The target is a DUF2796 domain-containing protein from Alphaproteobacteria.

Target sequence, possibly a single domain: MIAIFVSAASLLASAQGHAHVHGHAELALALDAQGGLYVEFATPMDNVYGFEREPRTDAERAHVDQVNATLTDASAWLDLGRAECTFEPGEIETESDHGHGNLRVTLTASCEDADRMNVNLENLFTHFAGLEEVDLVVLSPTQQQGFELSPSSPSVRIGR

Starting nanobody, numbered sequentially along the chain: QVQLVESGGGLVQAGGSLRLSCAASGFTLLVWRMEWYRQAPGKEREGVATIYVTGHGTRYADSVKGRFTISRDNAKNTVYLQMNSLKPEDTAVYYCNVRAFTDGPGFEDYWGQGTQVTVSA

Here is the predicted structure of the unmutated complex.
């Protein structure tokens, strides 16, 4: 018996995301046992676009297009060292509500040598001066690891 | 099957305290982050606090910063929200949210059913 709730849609209403902090972003890497990799990068729009609304001018639209092209191309910002990963083109979702906006990039890859993975975000920080810190979580079948990366400490070796 | 069960809500006078709990079960793998959200009648659901699986990062909405503290007990798969100096404006249903990688292609959000917090003047 399915109970009928008038507010079922409100219980499933889109969350506005997590607590919003400018200068901070999240990166999650989920690695399976076959070398499959799932990536999610999430950030306030301001950190990468410089505003948290829809673009209003041709200059702003061109800027958004350039940022999106960078973020959907993993080779431009996500250096995984000797893991030998082959990425598919990324996908972007944006959500803007009442002057606050968030962006999420999802990527998938196959990595031939995931045991040799390092994470280096130097290029990400170079592309986006608004980023001050990335909270990195690496999830594998055997362990979970967390790191805080920054322009002054942009890389980390993934342990086993 | 993933289950999130919130508890600890209730009626409290302004200036009082409550501690909410969210117990998570049914995850075969990897919770990335846990969050508390709240929804007052007639308003959109809003984020309140975030904690990452490693425990080293927390984030708070401005309206609760300094009064609320999120914490996690990894051994119990439980996240807590300690709410101090409560105001009538904190009255809402509080929801636990977990973002995790399980069997699907990528990360998924899971929600509890919520627990009511009512702060009387």
């Amino acid at each position: 018996m399915i109970a009928i709730f008038v507010s079922a849609a409100s219980l499933l209403a889109s969350a506005q995301g997590h607590a919003h902090v400018h200068g901070h972003a999240e990166l999650a890497l989920a690695l399976d046992a076959q070398g499959g990799l799932y990536v999610e990068f999430a950030t306030p729009m301001d950190n990468v676009y410089g505003f948290e609304r829809e673009p209003r001018t041709d200059a702003e639209r061109a800027h958004v297009d350039q940022v999106n092209a960078t973020l959907t191309d993993a080779s431009a910002w996500l250096d995984l060292g000797r893991a030998e990963c082959t990425f598919e083109p990324g996908e972007i979702e944006t959500e803007s509500d009442h002057g606050h906006g968030n962006l999420r990039v999802t990527l998938t890859a196959s990595c031939e040598d995931a045991d040799r993975m390092n994470v280096n975000l130097e290029n990400l920080f170079t592309h986006f001066a608004g980023l001050e810190e990335v909270d990195l979580v690496v999830l594998s079948p055997t362990q979970q690891q967390g790191f805080e990366l920054s322009p002054s400490s942009p890389s980390v070796r993934i342990g086993r | 099957q993933v289950q999130l069960v919130e508890s600890g809500g209730g009626l409290v006078q302004a200036g009082g305290s409550l501690r909410l709990s969210c117990a998570a079960s049914g995850f075969t793998l990897l919770v990335w982050r846990m969050e508390w959200y709240r929804q007052a009648p007639g308003k959109e659901r809003e984020g309140v606090a975030t904690i990452y699986v490693t425990g080293h990062g927390t984030r708070y909405a401005d309206s609760v910063k300094g009064r609320f503290t999120i914490s996690r007990d990894n051994a119990k798969n439980t996240v807590y929200l300690q709410m101090n100096s409560l105001k009538p404006e904190d009255t809402a249903v509080y929801y636990c949210n977990v973002r995790a990688f399980t069997d699907g292609p990528g990360f998924e959000d899971y929600w509890g059913q919520g627990t009511q917090v009512t702060v009387s003047a």

Every verdict on binding here comes from a predicted interface score, and the structures too are computed rather than measured.

## Round 1: Framework and CDR3

The nanobody took two swaps, Glu46 to Arg in the framework and Phe101 to Met in CDR3, and the modelled interface improved greatly. Glu46 had lacked a steady partner, whereas arginine formed a salt bridge with the target's Asp97 and lay against its His98, making a hydrogen bond there. Met101 covered the target's Ala30 and Tyr38, as phenylalanine had.

A positive charge plausibly suited the acidic Asp97, but neither swap could take the credit alone. Both entered the working design.

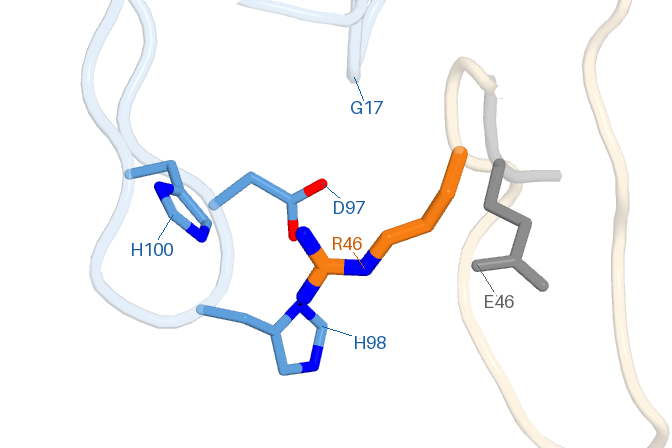
Glu46 to Arg, with the old side chain gray, the new one orange, and the target's Gly17, Asp97, His98 and His100 blue. In every panel, a dashed line is a polar contact in that particular model; the discussion ignores those that don't recur across predictions.

## Round 2: Glycine and phenylalanine

Leu30 to Gly in CDR1, together with Arg46 to Phe, was far inferior by the score. The binder's Leu30 had rested on the target's Ala30 and Leu139, while glycine only grazed Leu139 and Gln144. Phe46 kept none of arginine's contacts. Lost hydrophobic packing, lost polar bonds or both may have been responsible, and the pair was dropped.

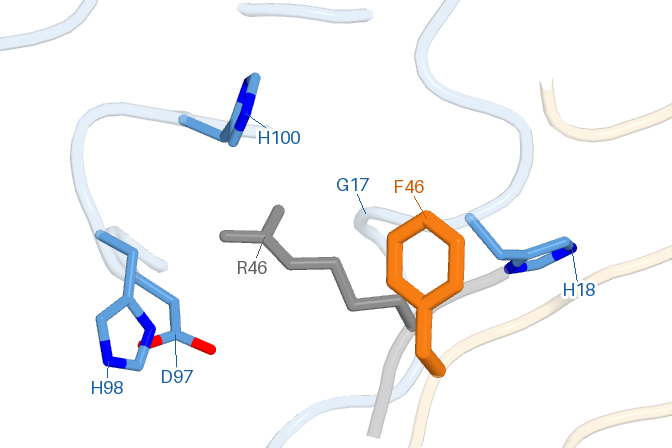
Arg46 to Phe beside the target's Gly17, His18, Asp97 and His98.

## Round 3: Two amides

Swapping framework Val48 to Asn and CDR2 Thr50 to Gln left the score about level. Position 48 had no steady contact in either form. Gln50 brushed the target's His18 and Ala19, as threonine had, and just reached Glu26. The binder's Arg46 also let go of the target's Asp97 and His98, a hint that those contacts were dispensable. Neither swap was kept.

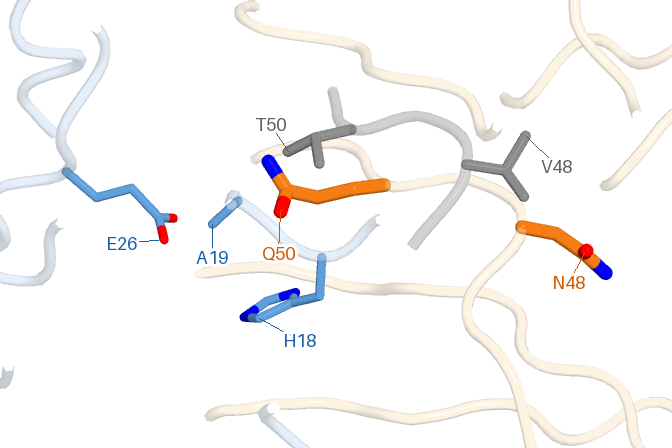
Thr50 to Gln and Val48 to Asn, with the target's His18, Ala19 and Glu26.

## Round 4: A charge at position 101

With Met101 to Glu alone, the modelled interface deteriorated sharply. Methionine had lain against the target's Ala30 and Tyr38, but the variant could not be placed reliably, so its contacts were unknown. This largely nonpolar patch had accepted both phenylalanine and methionine, and probably offered a carboxylate little in return for shedding water. Met101 stayed.

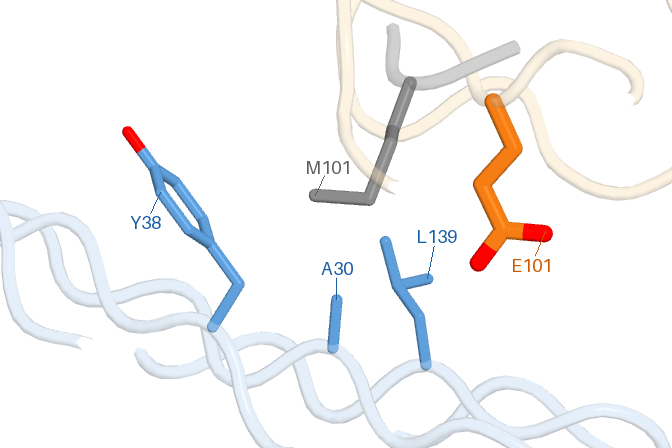
Met101 to Glu, laid onto the earlier design's pose near the target's Ala30, Tyr38 and Leu139.

## Round 5: Two glycines

Next came Gly47 to Asn in the framework and Gly106 to Pro in CDR3, a combination that was superior by the score. Gly47 had made a backbone hydrogen bond with the target's Gly17, and asparagine brought a side chain that settled against His18 and Ala19. Pro106 pressed on the target's Tyr38, which glycine had only skimmed, and the binder's Pro105 joined it there.

Proline rings sit well against aromatic rings and can stiffen a loop, although this round did not separate the two swaps. Both were carried forward.

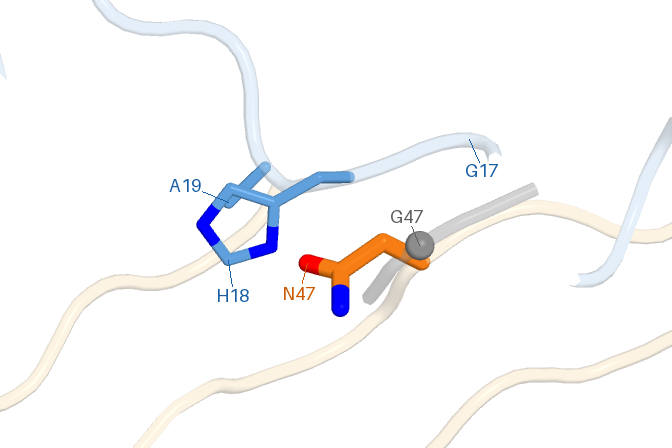
Gly47 to Asn next to the target's Gly17, His18 and Ala19.

## Round 6: A ring in CDR1

Leu30 to Tyr improved the modelled interface. In the working design, leucine had contacted only the target's Leu139. Tyrosine spanned the target's Ala30, Leu139 and Ser140 and made a hydrogen bond to the backbone of Leu31, so its longer, flatter side chain seemed to fill the site more completely.

The gain came even though the binder's Arg46 lost its hold on the target's Asp97 and His98. Tyr30 joined the working design.

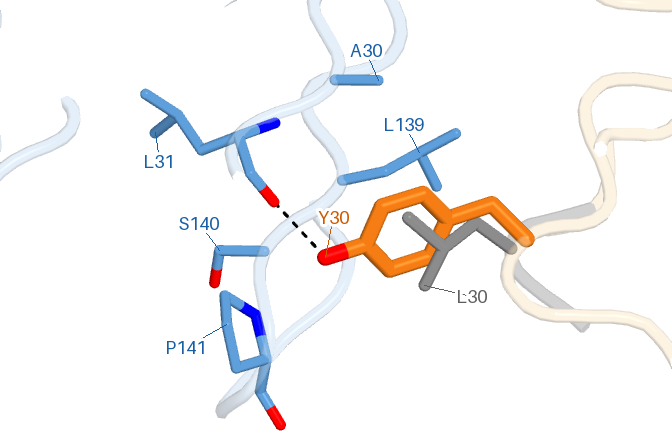
Leu30 to Tyr among the target's Ala30, Leu31, Leu139 and Ser140.

## Round 7: Histidine in CDR2

The score hardly moved for Tyr52 to His. Like tyrosine, histidine hydrogen-bonded to the target's Glu26 and leaned on Asp135 and Val137. Some packing against Glu26 disappeared, as did a hydrogen bond from the binder's His56 to the target's Asp135. A smaller polar ring could apparently do much the same job, but the working design kept Tyr52.

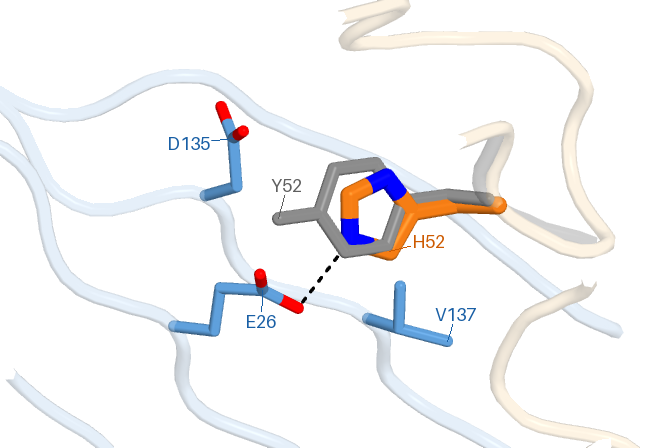
Tyr52 to His with the target's Glu26, Asp135 and Val137.

## Round 8: Tryptophan and aspartate

Pairing Val31 to Trp in CDR1 with Tyr52 to Asp made the modelled interface deteriorate badly. Position 31 stayed at the fringe, scarcely reaching the target's Leu139. Asp52 still touched the target's Val137 but lost Glu26 and Asp135, and the nanobody shifted its pose.

Putting a short acid near two target acids was a likely cause, though the bulky tryptophan may have contributed. Both swaps were discarded.

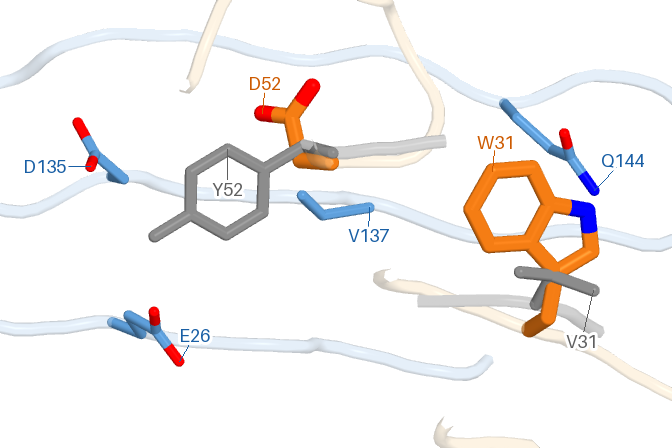
Tyr52 to Asp and Val31 to Trp, with the target's Glu26, Asp135, Val137 and Gln144.

## Round 9: A branched side chain

Tyr30 to Ile proved far inferior by the score and was not kept. Isoleucine held on to the target's Leu139 alone, giving up Ala30, Ser140 and the bond to the Leu31 backbone. The binder's His56 also lost its bond to the target's Asp135. Being hydrophobic was evidently not enough at position 30, where a short side chain that branches near the backbone probably lacked the necessary reach.

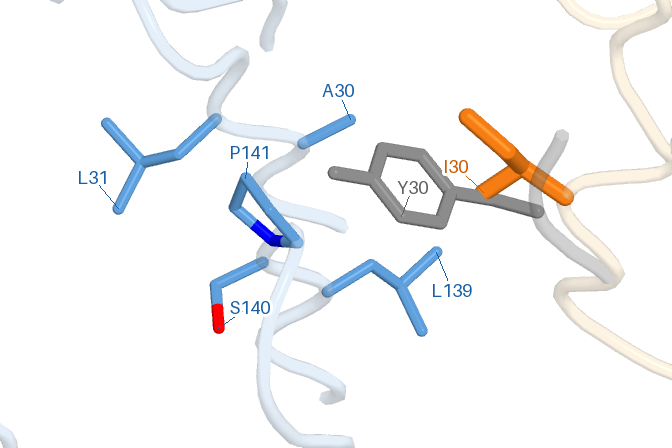
Tyr30 to Ile beside the target's Ala30, Leu31, Leu139 and Ser140.

## Round 10: Glutamine in CDR3

The modelled interface deteriorated steeply after Pro105 to Gln. Proline had sat against the target's Tyr38, while the variant gave no trustworthy pose to inspect. A flexible, polar glutamine may have both weakened that packing and loosened the loop. The working design retained Pro105.

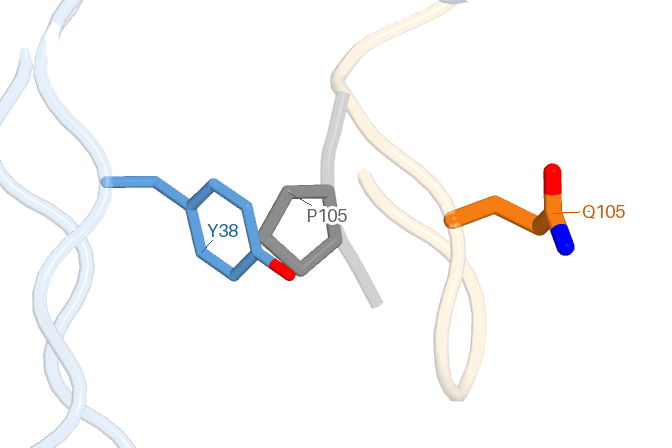
Pro105 to Gln near the target's Tyr38.

## Round 11: The far end of CDR3

By the score, Asp109 to Phe was greatly inferior. Aspartate had made no steady contact with the target, yet without it the nanobody had no reliable placement. The contacts did not explain this result, though a role in shaping CDR3 is conceivable. Asp109 stayed.

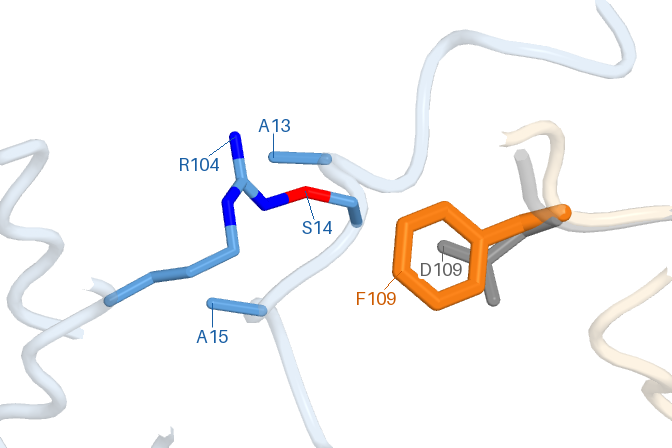
Asp109 to Phe, laid onto the earlier design's pose, with the target's Ala13, Ser14, Ala15 and Arg104.

## Round 12: Two aromatics

Val53 to Tyr in CDR2 arrived with Pro105 to Trp, and the modelled interface deteriorated severely. Valine had touched the target's Gln144 and proline its Tyr38, but the new pose was too uncertain to assign contacts. The result fitted the preference for Pro105 seen in round 10, without showing whether Tyr53 was tolerable alone. Neither swap was adopted.

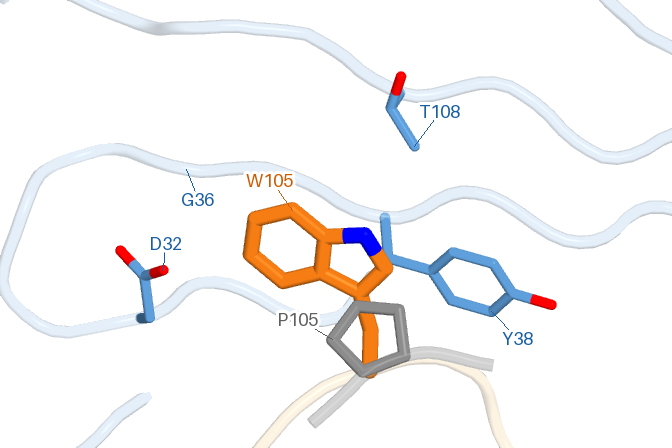
Pro105 to Trp with the target's Asp32, Gly36, Tyr38 and Thr108.

## Round 13: Exchanging rings

Tyr30 to Phe plus Tyr52 to His scored about the same as the working design. His52 behaved as in round 7. Phe30 had no hydroxyl to offer the target's Leu31 backbone, but it nestled against that residue and still covered Ala30, Leu139 and Ser140. This suggested that the ring mattered more than the hydrogen bond. Both tyrosines remained in the working design.

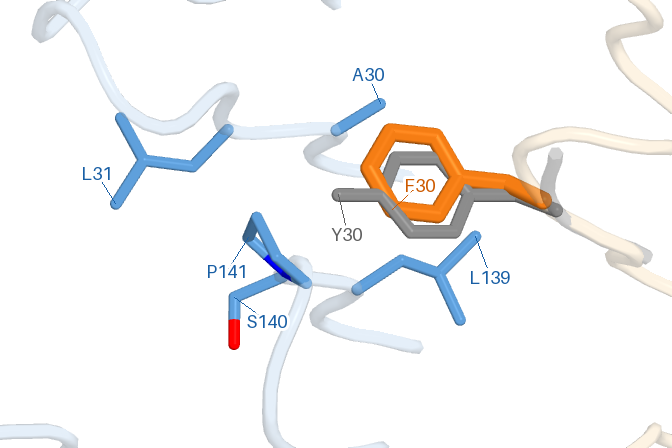
Tyr30 to Phe among the target's Ala30, Leu31, Leu139 and Ser140.

## Round 14: Revisiting position 47

Reverting Asn47 to Gly made no appreciable difference to the score. The backbone hydrogen bond to the target's Gly17 was present with either residue. Packing against His18 and Ala19 vanished, along with a bond from the binder's Tyr37 to the target's His18 backbone.

That pointed to Pro106 as the likelier source of the gain in round 5, although position 30 had changed in the meantime. Asn47 was retained.

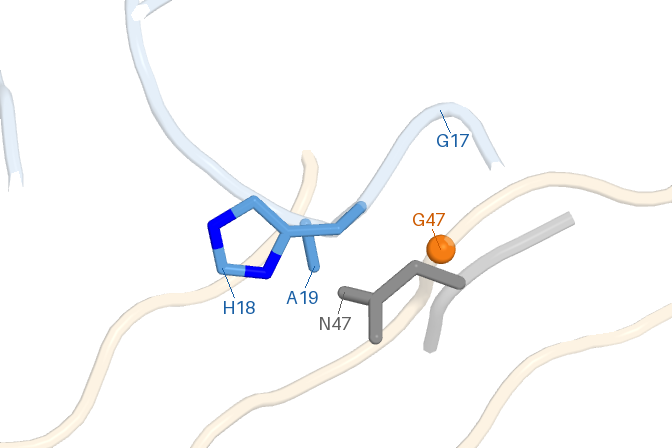
Asn47 to Gly next to the target's Gly17, His18 and Ala19.

## Round 15: Revisiting positions 30 and 46

Tyr30 to Leu and Arg46 to Glu restored two starting residues, and the result was inferior by the score. Leucine reached only the target's Leu139. Arg46 had by now been merely grazing the target's Gly17, and glutamate found no steady partner. Given round 6, the missing ring was the more probable cause, and the swaps were dropped.

The decline was milder than with Ile30, a difference that the shared Leu139 contact did not explain.

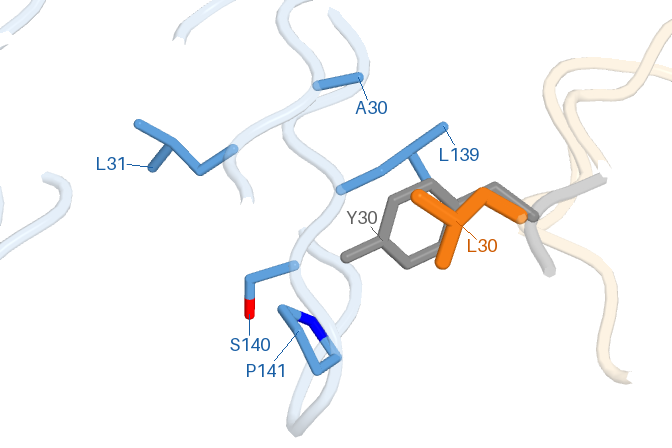
Tyr30 to Leu beside the target's Ala30, Leu31, Leu139 and Ser140.

## What this target wants

The best design overall was the one from round 6, far superior to the start by the score and with a confidently predicted interface. It carried Leu30 to Tyr, Glu46 to Arg, Gly47 to Asn, Phe101 to Met and Gly106 to Pro.

Final sequence: QVQLVESGGGLVQAGGSLRLSCAASGFTLYVWRMEWYRQAPGKERRNVATIYVTGHGTRYADSVKGRFTISRDNAKNTVYLQMNSLKPEDTAVYYCNVRAMTDGPPFEDYWGQGTQVTVSA

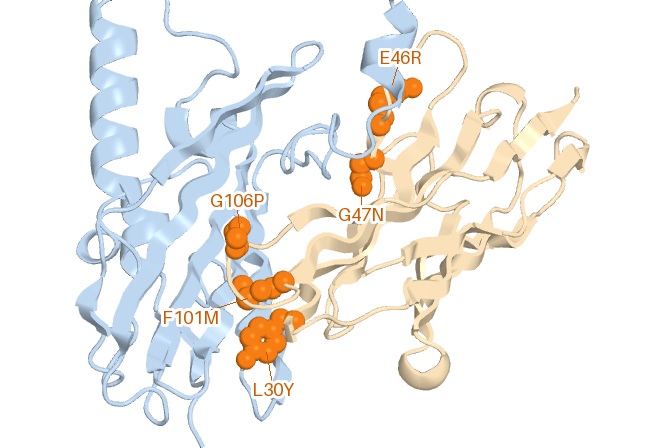
The final complex, with the target pale blue, the binder pale orange and the side chains that differ from the start as orange spheres.

The predictions favor an aromatic ring at binder position 30, either tyrosine or phenylalanine, spanning the target's Ala30, Leu139 and Ser140. Around the target's Tyr38, they favor a nonpolar residue at binder position 101, proline at 105 and probably proline at 106. At position 52 they favor a ring that can hydrogen-bond to the target's Glu26, with tyrosine and histidine about equal.

In the final model, the binder's Trp32 and Phe107 also lay across the target's strands, while its Arg33 and Arg99 formed salt bridges with the target's Glu26 and Glu40, respectively. None of these was swapped, so their importance is untested. Binder positions 47, 48 and 50 appeared tolerant, and the benefit of Arg46 was never isolated.

The predictions argue against shorter, nonaromatic side chains at binder position 30, an acid at 101 and probably one at 52. They also favor leaving Pro105 alone and keeping aspartate over phenylalanine at 109, even though it has no steady partner on the target.